Nanobody mutants against a four helix bundle protein

The target is a four helix bundle protein from unclassified Gemmatimonadota: MVLRASAGSLLVHDIASSIATDVIGQVRTFGSSERFTLGDQLIRAAVSVPANIAEGCGRGTITDFRRFLLYARGSAQEVLSLLQVARRSRLGRREAIVALENRTALVLKMIVRLYDHPPPDR

The starting binder is a nanobody, numbered sequentially rather than by an antibody scheme: QWQLVESGGGLVQAGGSLRLSCTASGFTFSRYIMGWYRQTAGNEREWVAFILPGGTSFYADSVKGRFTISRDNAKNTVYLQMNSLKPEDTAVYYCAAQDPRRPRDIHWGQGTPVTVSS

Structure prediction before any mutation:
């Protein structure tokens, strides 16, 4: 796609997109009030993660790439926090929510690694 | 200042098709997540589809396979092609723009009503 479309950035984007898809599936199972409050927040945060990663990959400088990785990290942290609320509130399928928490935590680690070791433009 | 203007809604028979459009101004359209929500007579607005700046799209299960979201960054326009429409699709459809840097900030259009009759 752009100069920073490394194997690592493509992988984290793919995993984040898969998380967003599966979040959508779980939110559908929420009760009506939670779906349109907690669920809506969760979906919006989840789709923002891959969007910020993709924007960073399109940037011409390492500084801008890193800035968008920080936005992606913020969104992923929000996803993790909202998934934990969902789990404690017994929303969604418990095993699926726990798996999404673990996958989101992995994405957080991958974002930190990309931030610390940015590909191209060196 | 930003604006989102929806068009293309109307009355259509079950099994028919409609194409909604939403034209944006006042922000860098190509950097925003664009989407469609709908609101039925029951009050609560629900998401229908999102499309990321890079073109990746996501759909509610209820519309998957029937609806297609797309965007034209040159025209600052997002589209929702709605095929195989059902009476359950009757709603006011809202265009939404979300800055991925601030996922709690969402901008809404005024809505375009869609009625699907049997």
């Amino acid at each position: 796609m752009v100069l920073r479309a490394s194997a690592g950035s493509l992988l984290v984007h793919d995993i984040a997109s898969s998380i967003a898809t599966d979040v959508i599936g779980q939110v559908r199972t929420f009760g009506s009030s939670e779906r349109f409050t907690l669920g809506d927040q969760l979906i919006r945060a989840a789709v923002s993660v891959p969007a910020n990663i993709a924007e960073g990959c399109g940037r011409g400088t390492i500084t801008d790439f890193r800035r968008f990785l920080l936005y992606a990290r913020g969104s992923a942290q929000e996803v993790l926090s909202l998934l934990q609320v969902a789990r404690r509130s017994r929303l969604g399928r418990r095993e699926a929510i726990v798996a999404l928490e673990n996958r989101t935590a992995l994405v957080l680690k991958m974002i930190v690694r990309l931030y610390d070791h940015p590909p191209p433009d060196r | 200042q930003w604006q989102l203007v929806e068009s293309g809604g109307g009355l259509v028979q079950a099994g028919g098709s409609l194409r909604l459009s939403c034209t944006a101004s006042g922000f860098t359209f190509s950097r925003y997540i664009m989407g469609w929500y709908r609101q039925t007579a029951g009050n609560e607005r629900e998401w229908v589809a999102f499309i990321l700046p890079g073109g990746t799209s996501f759909y509610a299960d209820s519309v998957k396979g029937r609806f297609t979201i797309s965007r034209d960054n040159a025209k600052n326009t997002v589209y929702l092609q709605m095929n195989s429409l059902k009476p359950e699709d009757t709603a006011v459809y809202y265009c939404a723009a979300q800055d991925p840097r601030r996922p709690r900030d969402i901008h809404w259009g005024q809505g375009t009503p869609v009625t699907v009759s049997s």

All structures and outcomes here are computed predictions, plausible but untested by experiment.

Tighter or looser binding after swapping R to N at position 31, in the binder's CDR1?

Prediction: Looser. R31 forms a salt bridge with target E55, although it also sits near the like charge of target R59. The shorter, neutral asparagine only grazes them, so losing the attraction probably costs more than easing the repulsion gains. The starting design remains the running best.

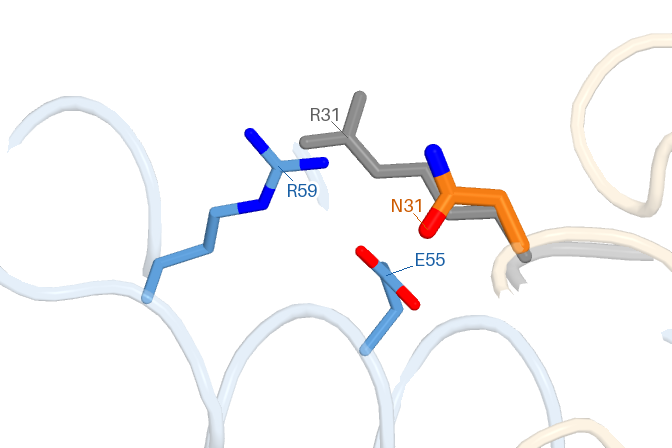
R to N at position 31 beside target E55 and R59, with the old side chain gray, the new one orange and target residues blue. These views use one predicted model apiece and draw its polar contacts as dashes; the text counts only contacts that most of the models share.

Does G to S at position 54, in CDR2, weaken or strengthen binding?

Prediction: It strengthens binding greatly. Neither residue keeps a contact with the target. Elsewhere, binder Y37 settles against target D40, and binder P103 loses its backbone hydrogen bond to target R44. These shifts do not explain so large a gain. This mutant becomes the running best.

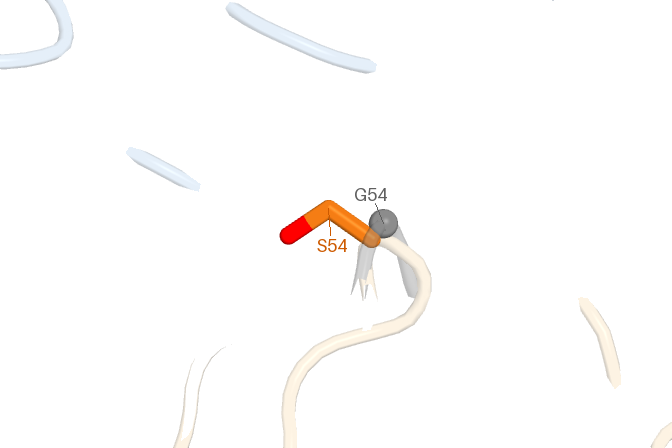
G to S at position 54, with no target residue near enough to draw.

With R to E at position 31 and F to Q at position 50, would the binder hold on more firmly?

Prediction: No, far less firmly. The model cannot place this mutant reliably. In the running best, R31 pairs with target E55, and F50 in CDR2 lies against target I43, R44 and V47. Setting acid against acid could hurt, as could putting an amide on a largely hydrophobic patch, but the effects cannot be separated.

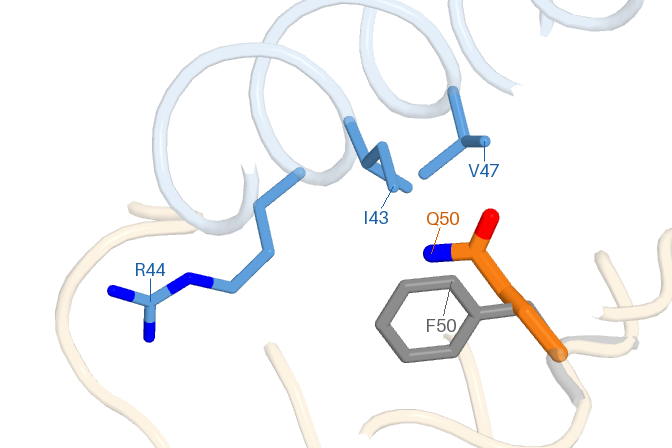
F to Q at position 50, laid onto the earlier design's pose, with target I43, R44 and V47.

Does I to F at position 33, in CDR1, impair binding?

Prediction: Yes, severely. I33 fits against target V47 and A51, whereas the mutant has no dependable bound arrangement. The space along this helix probably suits a compact aliphatic side chain and is too tight for a ring.

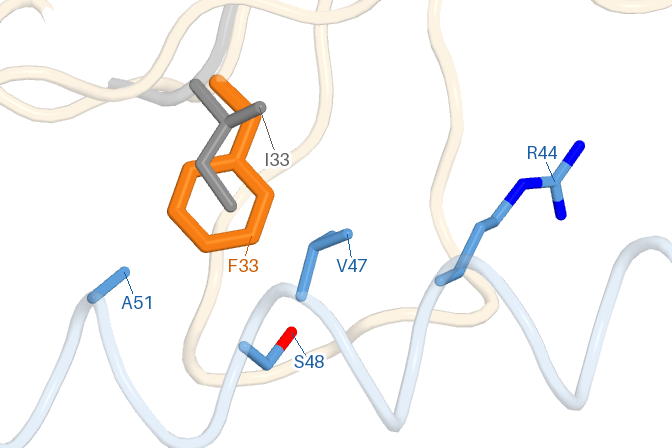
I to F at position 33, with target R44, V47, S48 and A51.

Is binding tighter or looser after R to K at position 104, in CDR3?

Prediction: Neither, really. In the running best, R104 only brushes target Q41, R44 and E78. Lysine keeps the positive charge, and both it and binder P103 gain backbone hydrogen bonds to target R44, with no clear benefit. Arginine stays.

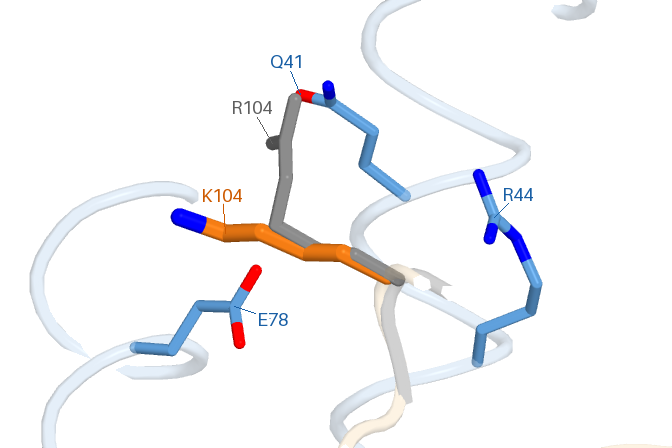
R to K at position 104, with target Q41, R44 and E78.

Do Q to D at position 98 and R to S at position 101, both in CDR3, weaken or strengthen binding?

Prediction: They weaken it greatly. Q98 hydrogen bonds to target S48 and the backbone of target R44, while R101 lies against target F68 and Y71. With both shortened, no convincing complex emerges. Lost reach is a plausible cause, though either swap could be responsible.

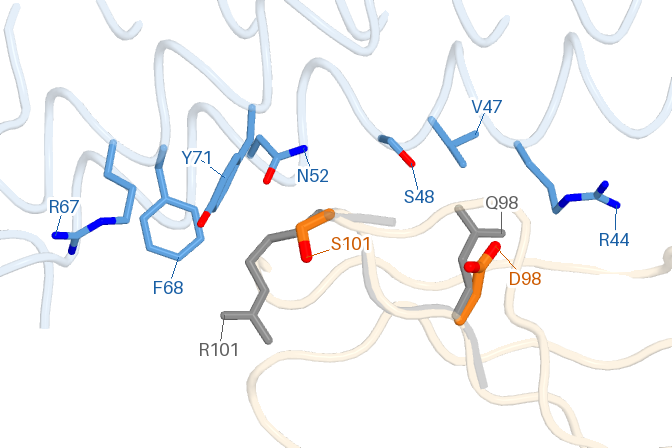
Q to D at position 98 and R to S at position 101, with target residues including R44, S48, F68 and Y71.

Given P to T at position 100, in CDR3, would the binder grip the target more firmly?

Prediction: No, much less firmly. P100 rests on target S48 and A51, and its backbone hydrogen bonds to target N52. Threonine adds a bond to N52 but leaves S48. Binder P103 regains its backbone bond to target R44, yet binder R31 loses its salt bridge and Y37 its close fit against target D40. Threonine's branch near the backbone may sit awkwardly here and shift the binder.

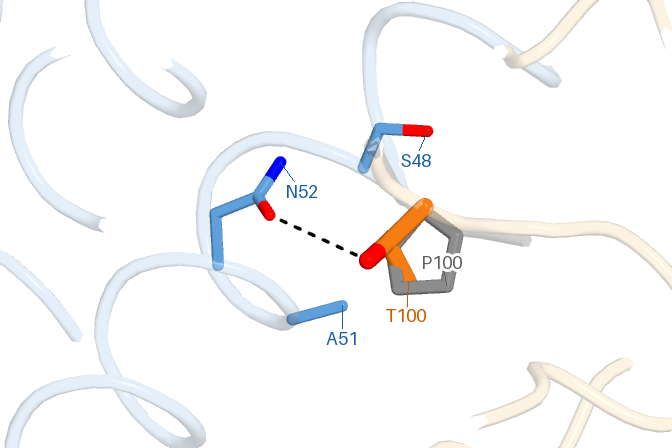
P to T at position 100, with target S48, A51 and N52.

Is binding impaired by P to S at position 53, in CDR2, together with R to Y at position 104?

Prediction: Yes, it is impaired. Both positions touch the target only lightly, before and after. The clearer changes lie elsewhere: binder Y37 lets go of target D40 and binder P103 leaves target S48, although binder F58 reaches target S17. Those losses may explain the result, but neither swap can be singled out.

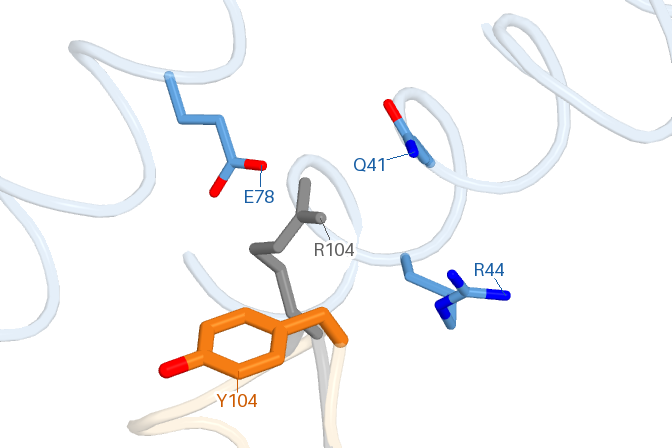
R to Y at position 104, with target Q41, R44 and E78.

Tighter or looser binding after P to N at position 100?

Prediction: Looser. Asparagine keeps proline's contacts and adds hydrogen bonds to target N52 and E55, so the contacts alone do not explain the decline. The new bonds may fail to repay the cost of stripping water from the amide.

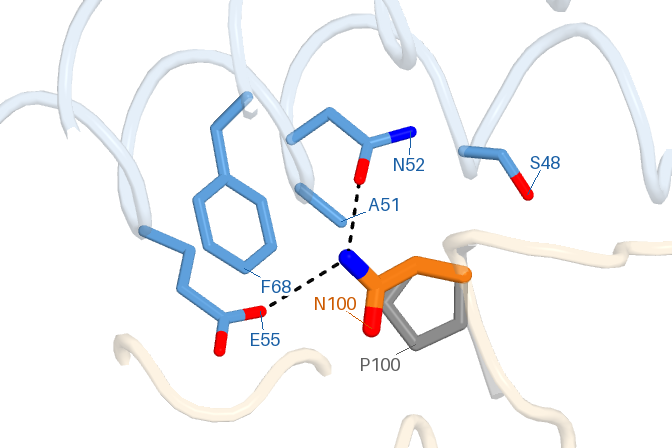
P to N at position 100, with target S48, A51, N52, E55 and F68.

Does I to W at position 33 weaken or strengthen binding?

Prediction: It weakens binding sharply. Isoleucine's fit against target V47 and A51 gives way to a complex the model cannot settle. Tryptophan, like phenylalanine, is hydrophobic but bulky, which supports the idea of a size limit here.

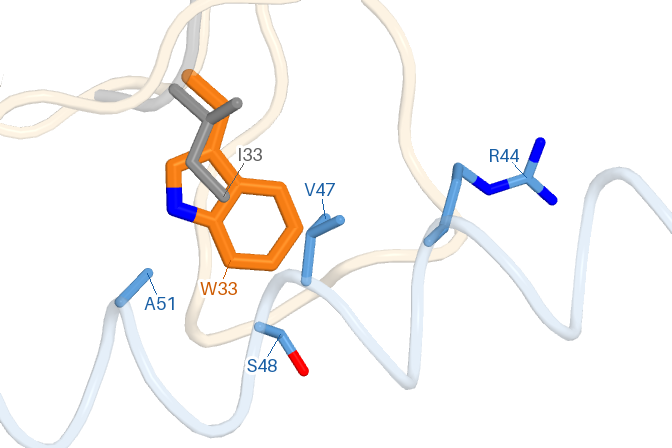
I to W at position 33, with target R44, V47, S48 and A51.

Would Q to R at position 98 make the binder hold on more firmly?

Prediction: No, far less firmly. Arginine still leans on target R44 but lacks glutamine's hydrogen bonds. The salt bridge from binder R31 also goes, as does the packing of binder Y37 against target D40 and of binder P103 against target A45. A positive charge beside target R44 probably unsettles the wider interface.

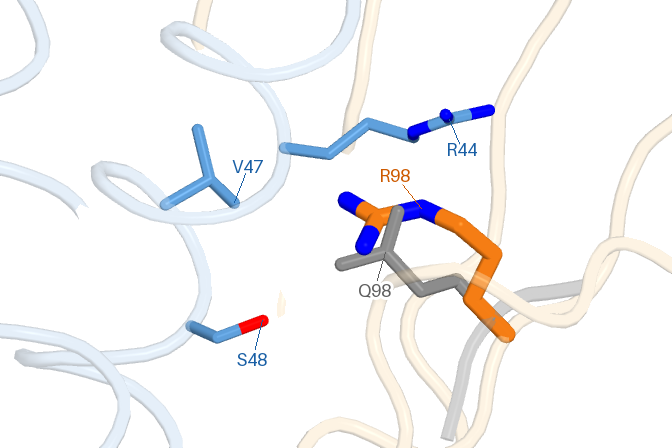
Q to R at position 98, with target R44, V47 and S48.

Does P to S at position 100 impair binding?

Prediction: No, binding is left about intact. Serine keeps the contact with target S48 and the backbone bond to target N52, and adds a hydrogen bond to N52. It gives up target A51, while binder P103 slips off target A45. Its small size may let it fit where threonine and asparagine fare worse. The running best keeps proline.

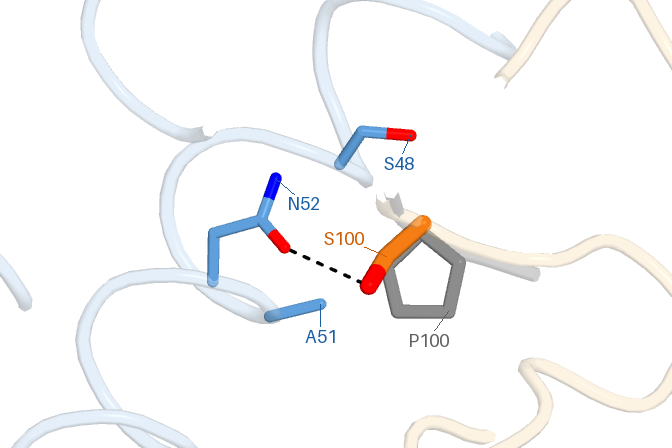
P to S at position 100, with target S48, A51 and N52.

Is binding tighter or looser after R to G at position 101?

Prediction: Much looser. Despite the like charge of target R67 nearby, R101 lies along the rings of target F68 and Y71. Glycine merely skims target N52 and Y71, and binder Y37, P100 and P103 all lose some packing. The long side chain probably anchors CDR3, and glycine may also make the loop floppier.

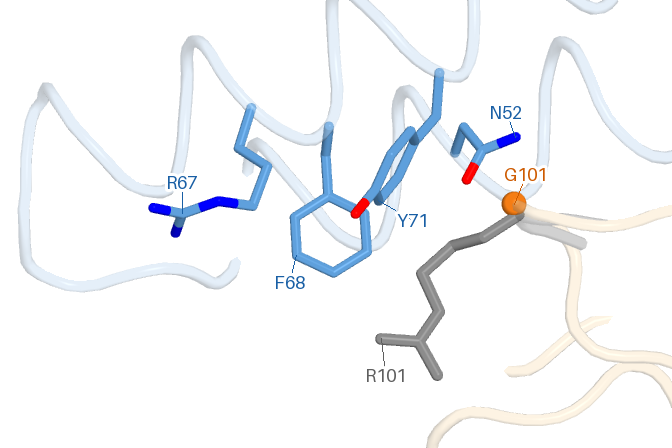
R to G at position 101, with target N52, R67, F68 and Y71.

Does F to Q at position 58, in CDR2, weaken or strengthen binding?

Prediction: It weakens binding greatly. F58 covers target A20, I24 and V47, a hydrophobic patch spanning neighbouring helices. With glutamine, the binder's placement becomes uncertain, probably because a flexible, polar side chain covers this patch poorly.

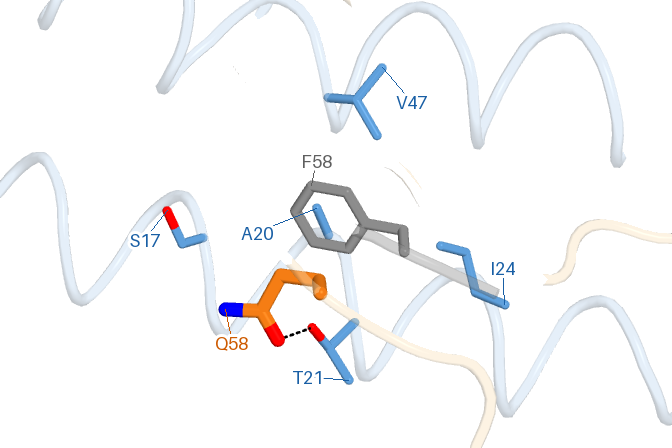
F to Q at position 58, with target S17, A20, T21, I24 and V47.

With S to T at position 57, in CDR2, and P to S at position 103, in CDR3, would the binder hold on more firmly?

Prediction: Yes, more firmly. Position 57 has no lasting target contact either way. At 103, proline's packing against target A45 and S48 is traded for a backbone hydrogen bond to target R44 and a hydrogen bond to target E78. A hydroxyl plausibly suits these charged neighbours, but either swap could supply the gain. Both join S54 in the running best.

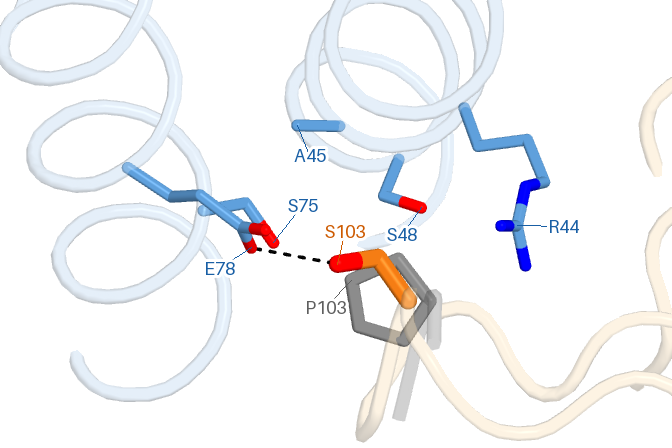
P to S at position 103, with target R44, A45, S48, S75 and E78.

Does F to L at position 50 impair binding?

Prediction: Yes, severely. F50 spans target I43, R44 and V47, whereas leucine reaches only V47. Binder Y37 also loses its hydrogen bond and packing with target D40. Hydrophobicity alone seems insufficient here without the breadth of the ring.

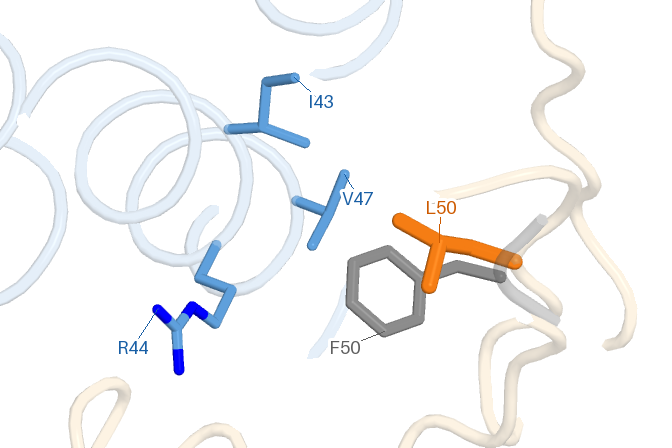
F to L at position 50, with target I43, R44 and V47.

Tighter or looser binding after Q to F at position 98?

Prediction: Tighter. Phenylalanine gives up glutamine's hydrogen bonds to target R44 and S48 but stays against R44. Binder S103 also closes in on R44, while losing its bond to target E78. A flat, uncharged ring may suit the long arginine side chain better than a polar or charged group does. F98 enters the running best.

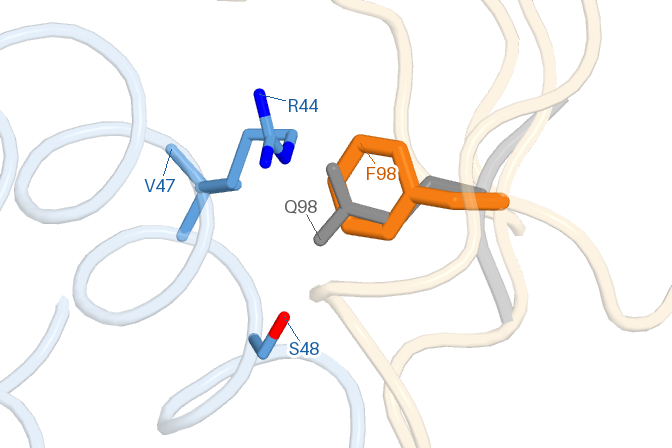
Q to F at position 98, with target R44, V47 and S48.

Does R to H at position 104 weaken or strengthen binding?

Prediction: Neither; it holds about steady. In the current running best, R104 forms a salt bridge with target E78. Histidine replaces this with a hydrogen bond, suggesting that a full positive charge is dispensable here. The swap is not carried forward.

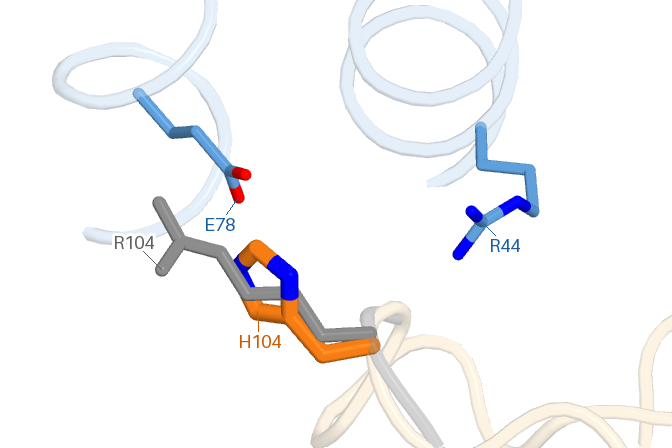
R to H at position 104, with target R44 and E78.

The best design overall combines G to S at position 54, S to T at position 57, Q to F at position 98 and P to S at position 103. Its interface is modelled with confidence, and it is predicted to bind far better than the start.

Its sequence is: QWQLVESGGGLVQAGGSLRLSCTASGFTFSRYIMGWYRQTAGNEREWVAFILPSGTTFYADSVKGRFTISRDNAKNTVYLQMNSLKPEDTAVYYCAAFDPRRSRDIHWGQGTPVTVSS

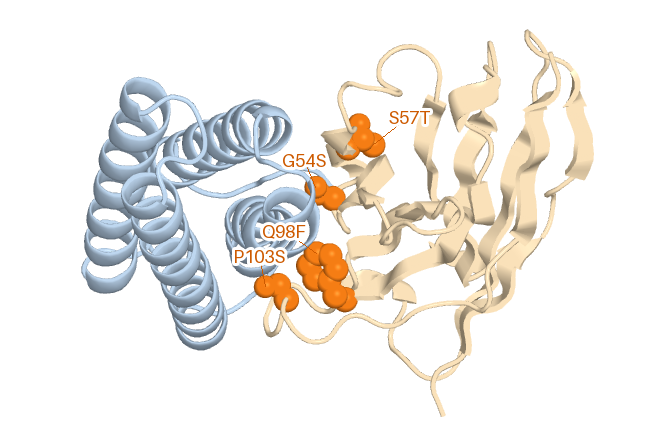
The whole final complex, with the target pale blue, the binder pale orange and side chains that differ from the start as orange spheres.

Against this target, the predictions favor closely fitted hydrophobic side chains around target V47: a compact isoleucine at binder position 33 and phenylalanines at 50 and 58. In CDR3, they favor a phenylalanine at 98 against target R44, proline or serine at 100 beside target S48 and N52, and a long arginine at 101 across target F68 and Y71. The binder's framework, never varied here, adds Y37 on target D40, E44 on target F36, W47 on target I24 and I43, and a salt bridge from D61 to target R28.

The predictions also favor binder S54, for reasons the contacts leave open, and T57 with S103 as a pair. Arginine is preferred to asparagine at 31, although its salt bridge is absent from the final model, and position 104 accepts arginine, lysine or histidine. The choices they disfavor are bulky rings at 33, leucine at 50, glutamine at 58, arginine at 98, threonine or asparagine at 100, and glycine at 101. Across these mutants, a side chain's fit appears to be a better guide to predicted binding than added hydrogen bonds.